# Nanobody variants against a DUF86 domain-containing protein

The starting design is a 122-residue nanobody that sits against a DUF86 domain-containing protein from Promicromonosporaceae, mainly through CDR2.

Target sequence: MTPRTGRLLRDLVDHADAASRLVSRGRTAYDADEMLRYAGEDLLIRLGEAVARIDRDDSSFVDQHPDLGLRRLKDARNLVAHGYDVVDPAIVWTILERHLPMVADRVRRLLDGPARPGGA

Starting design: EVQLVESGGGLVQPGGSLRLSCAASGFTLSRHIMSWVRQAPGKGLEWIGRIIYDFGTNYNPSLKSLVTISRDNSKNTLYLQMNSLRAEDTATYYCARDTRGSKRYGVDADIWGQGTTVTVSS

This is the structural model for those sequences.
Amino acid sequence: MTPRTGRLLRDLVDHADAASRLVSRGRTAYDADEMLRYAGEDLLIRLGEAVARIDRDDSSFVDQHPDLGLRRLKDARNLVAHGYDVVDPAIVWTILERHLPMVADRVRRLLDGPARPGGA
Amino acid sequence: EVQLVESGGGLVQPGGSLRLSCAASGFTLSRHIMSWVRQAPGKGLEWIGRIIYDFGTNYNPSLKSLVTISRDNSKNTLYLQMNSLRAEDTATYYCARDTRGSKRYGVDADIWGQGTTVTVSS
Repeated sequence: MTPRTGRLLRDLVDHADAASRLVSRGRTAYDADEMLRYAGEDLLIRLGEAVARIDRDDSSFVDQHPDLGLRRLKDARNLVAHGYDVVDPAIVWTILERHLPMVADRVRRLLDGPARPGGA
Repeated sequence: EVQLVESGGGLVQPGGSLRLSCAASGFTLSRHIMSWVRQAPGKGLEWIGRIIYDFGTNYNPSLKSLVTISRDNSKNTLYLQMNSLRAEDTATYYCARDTRGSKRYGVDADIWGQGTTVTVSS
């Protein structure tokens, strides 16, 4: 893992923390407030951009870590960013509420894990 | 080998309903974005909708009230339910493995089925 990949993964975690705060507002608030739905889309774009940059700069990393779920974030970002098709806000919510916490947790463990073999 | 095979097409009366199937072999449907697309005689491709992993479905707004996409993972089969069919719904219907998400008139797909023809006529 390159230092740039590590930085991009930290950015991803930061965006995931912001998304967690959005999700904590609840689905009812999200459905009622267009500005919250815009924020959700922007967060998904930022998350997917981080993955796209990793995929470009360290092309083997995403393939070597399929369990992190990074490819699905990139695909989801592409759907939102290409914008002429209307993306159902429920899909954005499902990604942020269900998929993203798992990605963030796994990425945190990768970044903060004990030293590689030997614990030194 | 990777294959998609559509079935369930045929002749249906206006106002009728029809469910199309797309059986996949050589890969797992739920690990991919999958789309339904149709082509009316003499027309270009029209994207109907897609199923995005386990995140949900996204539909062409002009067709959203008429169609439902679903998937049966145990049968590795994608479905398209169509209701209130009209003559303009006459087309060849394709399922496709979508590689990058789709735009209104284009599907960026690496695998296509052969298509199944639906004819809506009295």

Numbering is sequential along each chain, with no antibody scheme. In the binder's CDR2, Y53 lies against target R72 and D75, F55 meets target R72, I95 and H99, and R50 and I52 rest on target L79. Binder I33, in CDR1, also touches target D75. Beside this helical surface runs a target loop, where binder N58 and P61 engage V86 and binder R104 leans on Y84.

All structures and outcomes here are computed predictions, not laboratory measurements.

## Round 1: Y to F at position 53

Logged Y to F at position 53. Predicted affinity for the target: worsened. The CDR2 tyrosine packs against target R72 and D75 and hydrogen-bonds to D75, whereas the phenylalanine variant has no reliable pose. The ring survives this mutation, so the missing hydroxyl is the likely cause. The starting design remains the running best.

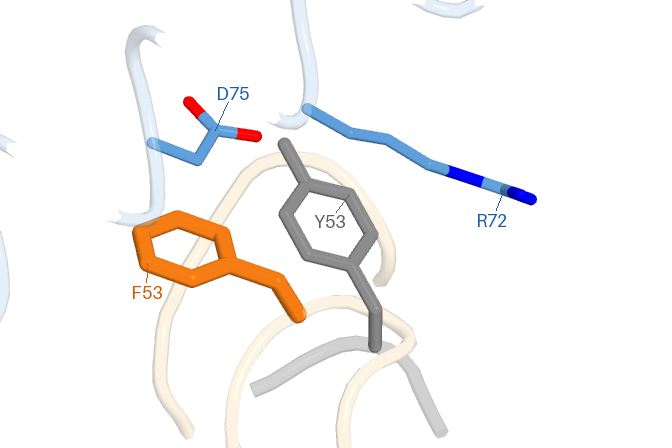
Y to F at position 53, with the old side chain gray, the new one orange, and target R72 and D75 blue. Only one of the repeated predictions is pictured each time, with dashes for its possible hydrogen bonds; the text goes by what most predictions agree on, which may be fewer bonds.

## Round 2: V to T at position 107

The variant with V to T at position 107 is predicted to bind the target about as well as before. Neither side chain makes a lasting target contact from this CDR3 position, which probably explains why swapping a methyl for a hydroxyl matters little. Valine stays.

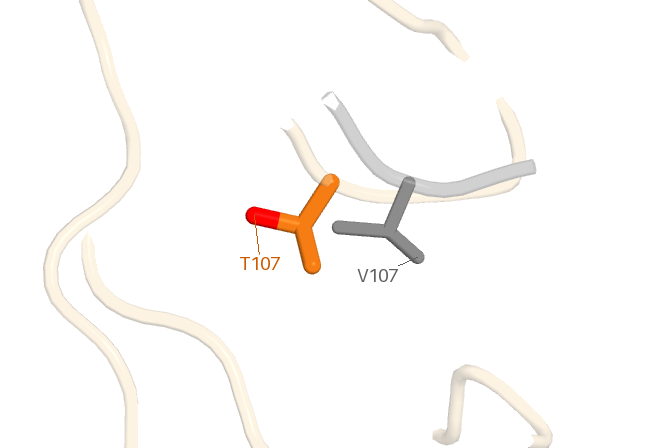
V to T at position 107, with no target residue close enough to draw.

## Round 3: R to D at position 31

R to D at position 31 in the binder is expected to raise affinity for the target. The CDR1 arginine has no steady partner, while aspartate forms a salt bridge with target R72. Reversing the charge plausibly turns an unhelpful neighbour of that arginine into an attractive one. D31 is carried forward.

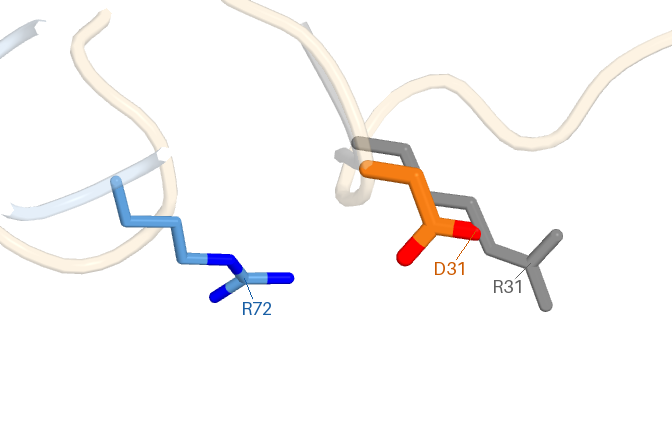
R to D at position 31, shown with target R72.

## Round 4: F to V at position 55

Taken alone, F to V at position 55 gives a variant predicted to bind far less tightly than the running best. The CDR2 phenylalanine spans target R72, I95 and H99. With valine, the binder cannot be placed with confidence, suggesting that a short, branched side chain cannot cover this patch. F55 stays.

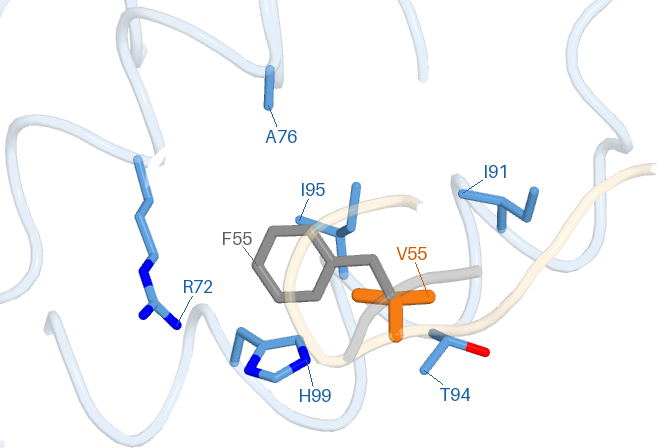
F to V at position 55, among target residues including R72, I95 and H99.

## Round 5: Y to N at position 59

Summary for Y to N at position 59: a neutral change in predicted binding. Neither residue holds a contact with the target from this part of CDR2. A backbone hydrogen bond appears between binder S30 and target R72 without evident benefit, and the mutation is not kept.

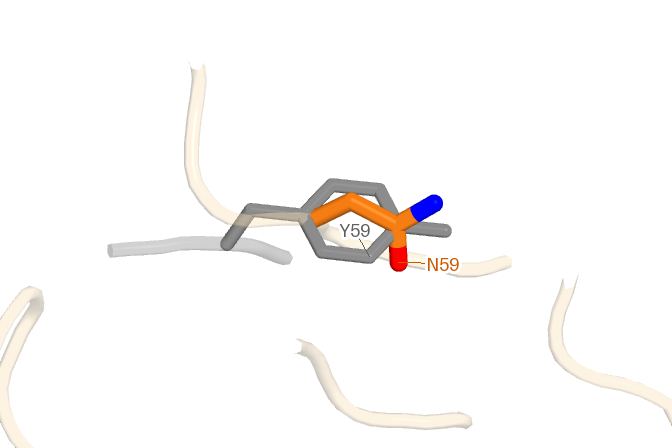
Y to N at position 59, with no target residue near enough to show.

## Round 6: T to V at position 57

Logged T to V at position 57. Predicted affinity for the target: improved. Both residues only graze target I91, but their CDR2 neighbours gain contacts. Binder I52 and N58 now pack against I91, and N58 hydrogen-bonds to the backbone of target D88. Replacing a hydroxyl with a methyl, while keeping the branched shape, may help the loop settle. V57 joins the running best.

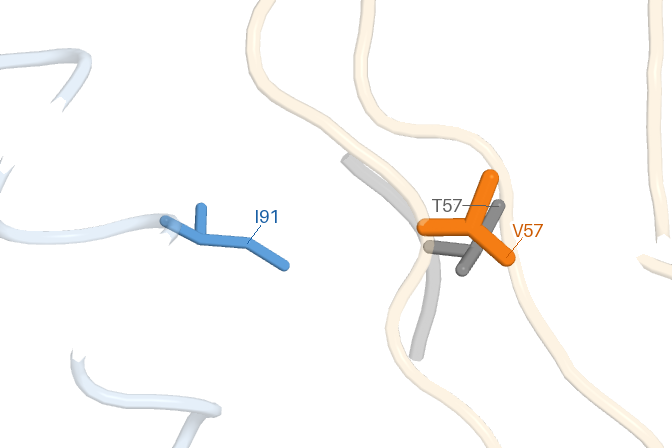
T to V at position 57, shown with target I91.

## Round 7: Y to L at position 53

The variant with Y to L at position 53 is predicted to bind the target far worse. Tyrosine's contacts with target R72 and D75 give way to an uncertain pose. Leucine offers neither a flat ring nor a hydroxyl, so hydrophobic bulk alone appears insufficient. Y53 stays.

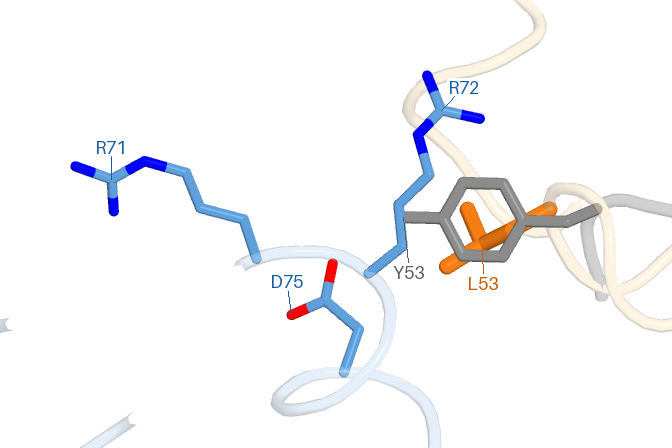
Y to L at position 53, shown with target R71, R72 and D75.

## Round 8: G to A at position 56

G to A at position 56 in the binder is expected to lower affinity sharply. Alanine packs against target I91, which glycine hardly reaches. Binder F55 also gains target A76, and binder S30 a backbone hydrogen bond to target R72. However, binder I52 loses I91, and binder N58 loses its bond to target D88. The added methyl may crowd CDR2 or disfavor a backbone shape that glycine allows. G56 stays.

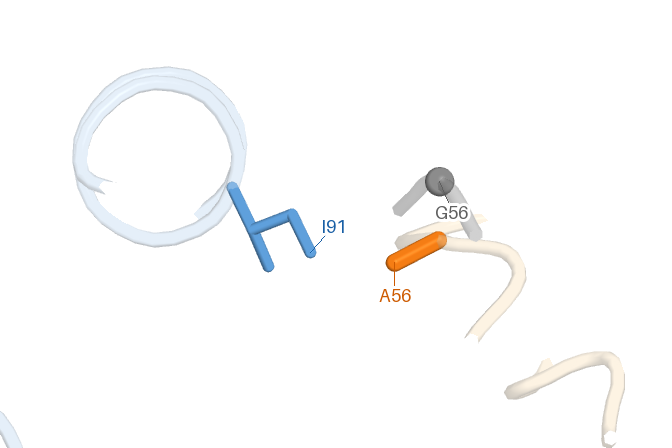
G to A at position 56, shown with target I91.

## Round 9: V to L at position 57

Taken alone, V to L at position 57 gives far weaker modelled binding than the running best. Leucine, like valine, only brushes target I91, but binder N58 loses its packing on I91 and its bond to the target's D88 backbone. Since both threonine and leucine trail valine, this position seems to need a compact shape as well as a nonpolar surface. V57 stays.

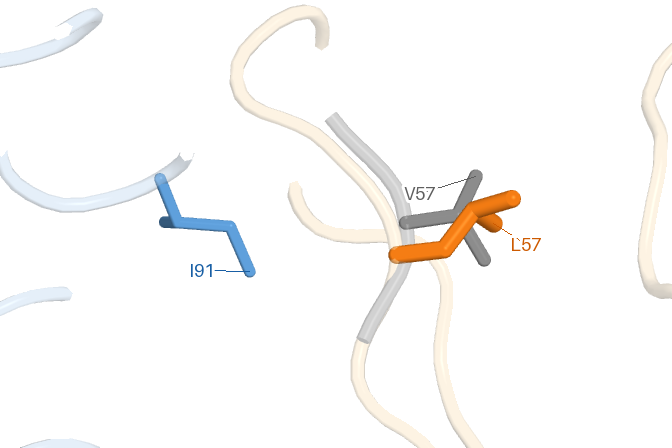
V to L at position 57, shown with target I91.

## Round 10: Y to D at position 53

Summary for Y to D at position 53: a large setback in predicted binding. No dependable pose emerges. Aspartate removes the ring that lies against target R72 and D75, and its charge may repel D75, to which tyrosine donates a hydrogen bond. The running best is unchanged.

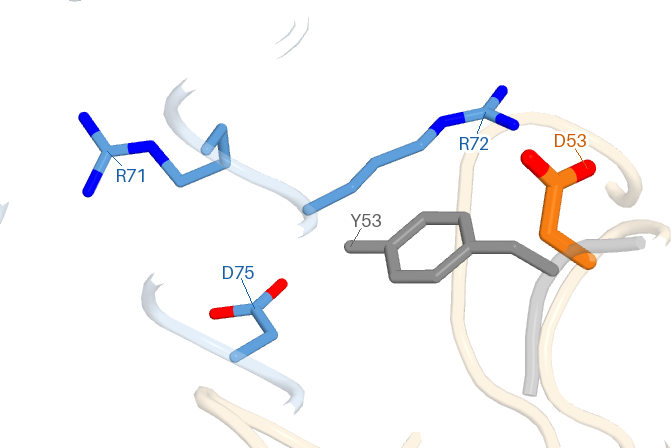
Y to D at position 53, laid onto the earlier design's pose, with target R71, R72 and D75.

## Round 11: R to Q at position 100

Logged R to Q at position 100. Predicted affinity for the target: improved. The CDR3 arginine only skims target N78 and L79. Glutamine packs against these and target D75, and makes a backbone hydrogen bond with target H82. A shorter, neutral, polar side chain seems to fit more closely along this helix. Q100 is carried forward.

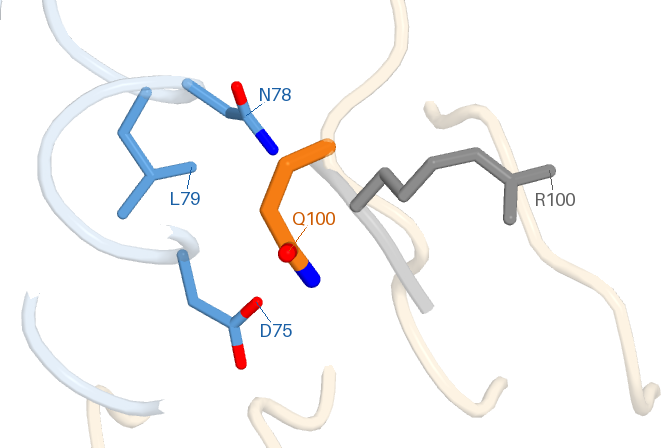
R to Q at position 100, shown with target D75, N78 and L79.

## Round 12: I to W at position 52

The variant with I to W at position 52 is predicted to bind the target far worse. The CDR2 isoleucine bridges target L79 and I91, while tryptophan trades I91 for target N78 and the pose shifts. Binder W47, R50 and N58 lose contacts with target D85, L79 and V86, respectively. The large ring probably displaces the binder, and new bonds from binder S30 and D31 to target R72 do not compensate. I52 stays.

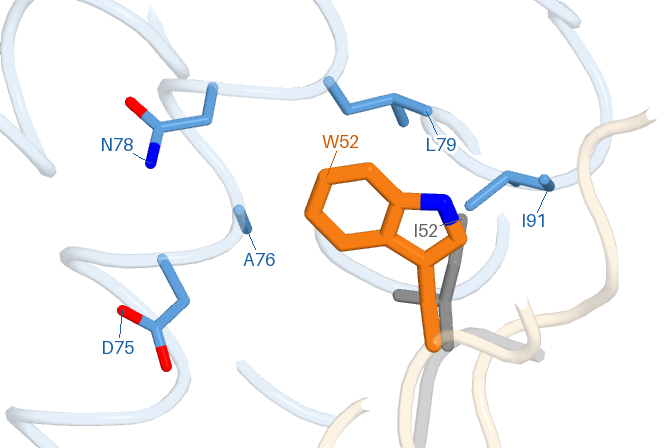
I to W at position 52, among target residues including N78, L79 and I91.

## Round 13: Q to K at position 100

Q to K at position 100 in the binder is expected to lower affinity for the target. Glutamine's packing and its bond to target H82 shrink to a glancing contact with target N78. Binder W47 also loses target D85, although binder S30 and D31 gain bonds to target R72. Like arginine, lysine seems to suit this spot poorly, whether through length or charge. Q100 stays.

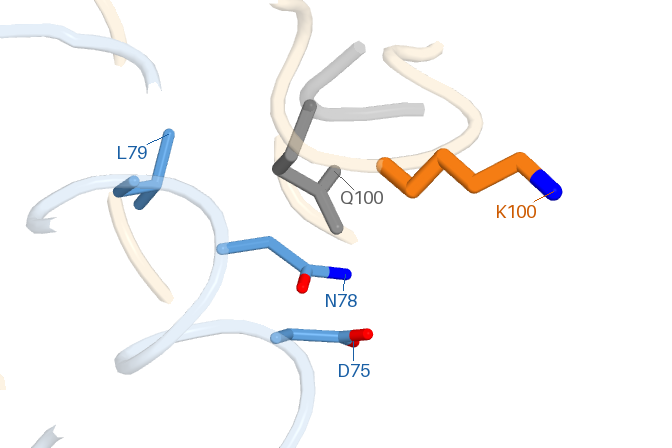
Q to K at position 100, shown with target D75, N78 and L79.

## Round 14: Y to G at position 53

Taken alone, Y to G at position 53 gives a variant expected to bind far less tightly than the running best. Glycine leaves no side chain to meet target R72 and D75, and the binder's placement becomes uncertain. The CDR3 contacts at Q100 apparently cannot make up for the tyrosine, which stays.

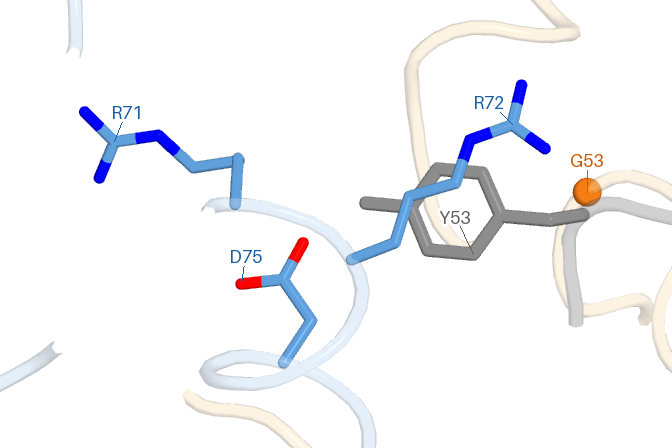
Y to G at position 53, laid onto the earlier design's pose, with target R71, R72 and D75.

## Round 15: G to L at position 101

Summary for G to L at position 101: a setback in predicted binding. Despite its size, leucine has only the marginal contact with target H82 that glycine has. Meanwhile, binder W47 comes away from target D85, and binder R50 from target L79. The cost seems indirect, perhaps through a change in CDR3 shape. G101 stays.

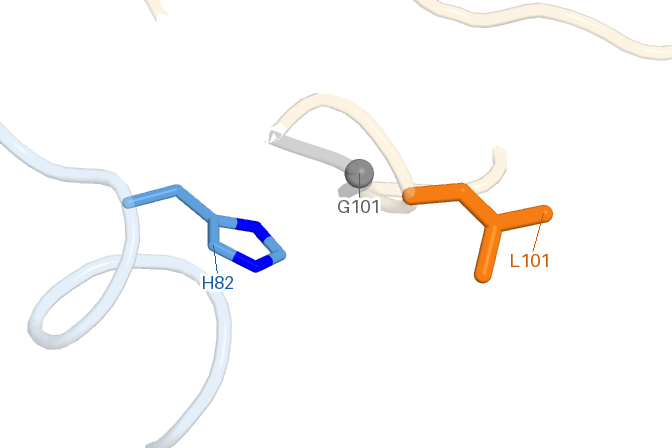
G to L at position 101, shown with target H82.

## Round 16: N to P at position 58

Logged N to P at position 58. Predicted affinity for the target: greatly worsened. The CDR2 asparagine hydrogen-bonds to the backbone of target V86 and D88 and packs against target V87 and I91. Proline keeps only I91, which binder I52 loses, while binder S30 gains a backbone bond to target R72. Proline has no hydrogen-bond donor and restricts the backbone, and either could loosen the hold on the target loop. N58 stays.

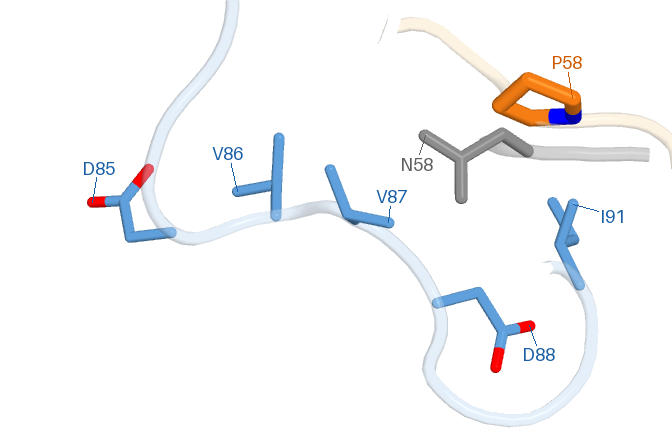
N to P at position 58, shown with target D85, V86, V87, D88 and I91.

## Round 17: Y to L at position 53

The variant with Y to L at position 53, now in a design carrying Q100, is predicted to bind far worse. As in round 7, no trustworthy pose results, which reinforces the inference that target R72 and D75 call for tyrosine's ring and hydroxyl. The mutation is dropped.

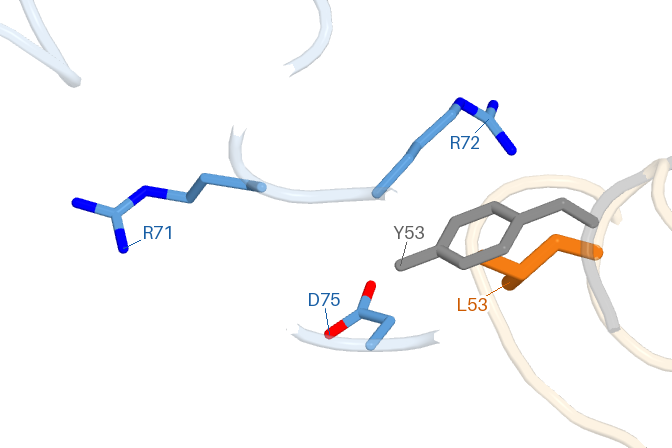
Y to L at position 53, shown with target R71, R72 and D75.

## Round 18: I to Y at position 52

I to Y at position 52 in the binder is expected to lower affinity greatly. Tyrosine keeps target L79 but loses target I91. Binder R50 and Q100 come off L79, and binder N58 trades target V87 for L79. A salt bridge from binder D31 to target R72 does not offset this. As with tryptophan, a bulky ring seems to disrupt the packing shared around L79. I52 stays.

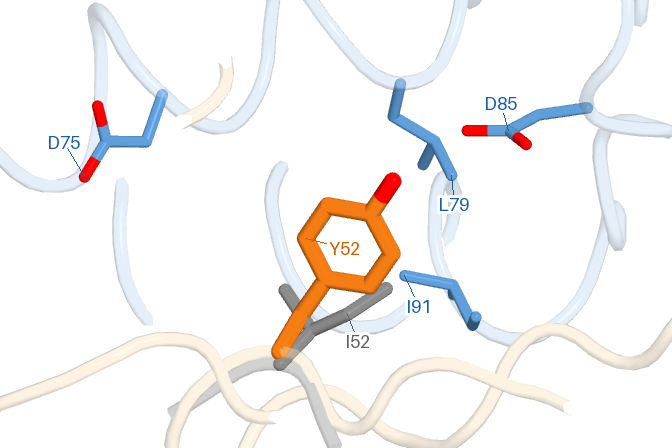
I to Y at position 52, shown with target D75, L79, D85 and I91.

## The best design

The highest-ranked variant combines R to D at position 31, T to V at position 57 and R to Q at position 100. It is predicted to bind far better than the start, and its interface is modelled with confidence.

Final design: EVQLVESGGGLVQPGGSLRLSCAASGFTLSDHIMSWVRQAPGKGLEWIGRIIYDFGVNYNPSLKSLVTISRDNSKNTLYLQMNSLRAEDTATYYCARDTQGSKRYGVDADIWGQGTTVTVSS

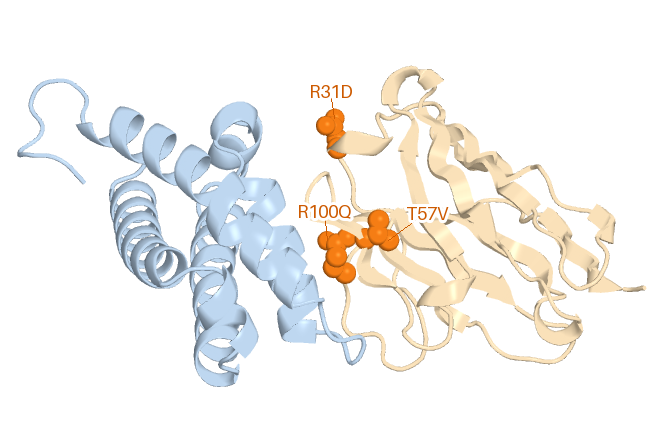
The whole final complex, with the target pale blue, the binder pale orange and the side chains that differ from the start as orange spheres.

## What this target wants from a binder

The predictions favor an interface carried by CDR2: tyrosine at 53 for target R72 and D75, phenylalanine at 55 for target R72, I95 and H99, isoleucine at 52 between target L79 and I91, and asparagine at 58 to bond with the target loop's backbone. In CDR3, they favor neutral glutamine at 100 along target D75, N78 and L79. Binder I33, W47, R50 and D54 also make contacts, but no variant tests them.

Around this core, the predictions prefer glycine at 56 and 101, valine at 57, and aspartate over arginine at 31. In the final model, the salt bridge to target R72 comes from binder D54 rather than D31, so D31 may help through general charge complementarity.

The changes to avoid, by these predictions, are losing the ring or hydroxyl at 53, shrinking 55, and placing large aromatics at 52, proline at 58 or long positive side chains at 100. Extra bulk at 56, 57 or 101 is also disfavored: these positions hardly touch the target, yet enlarging them costs contacts elsewhere.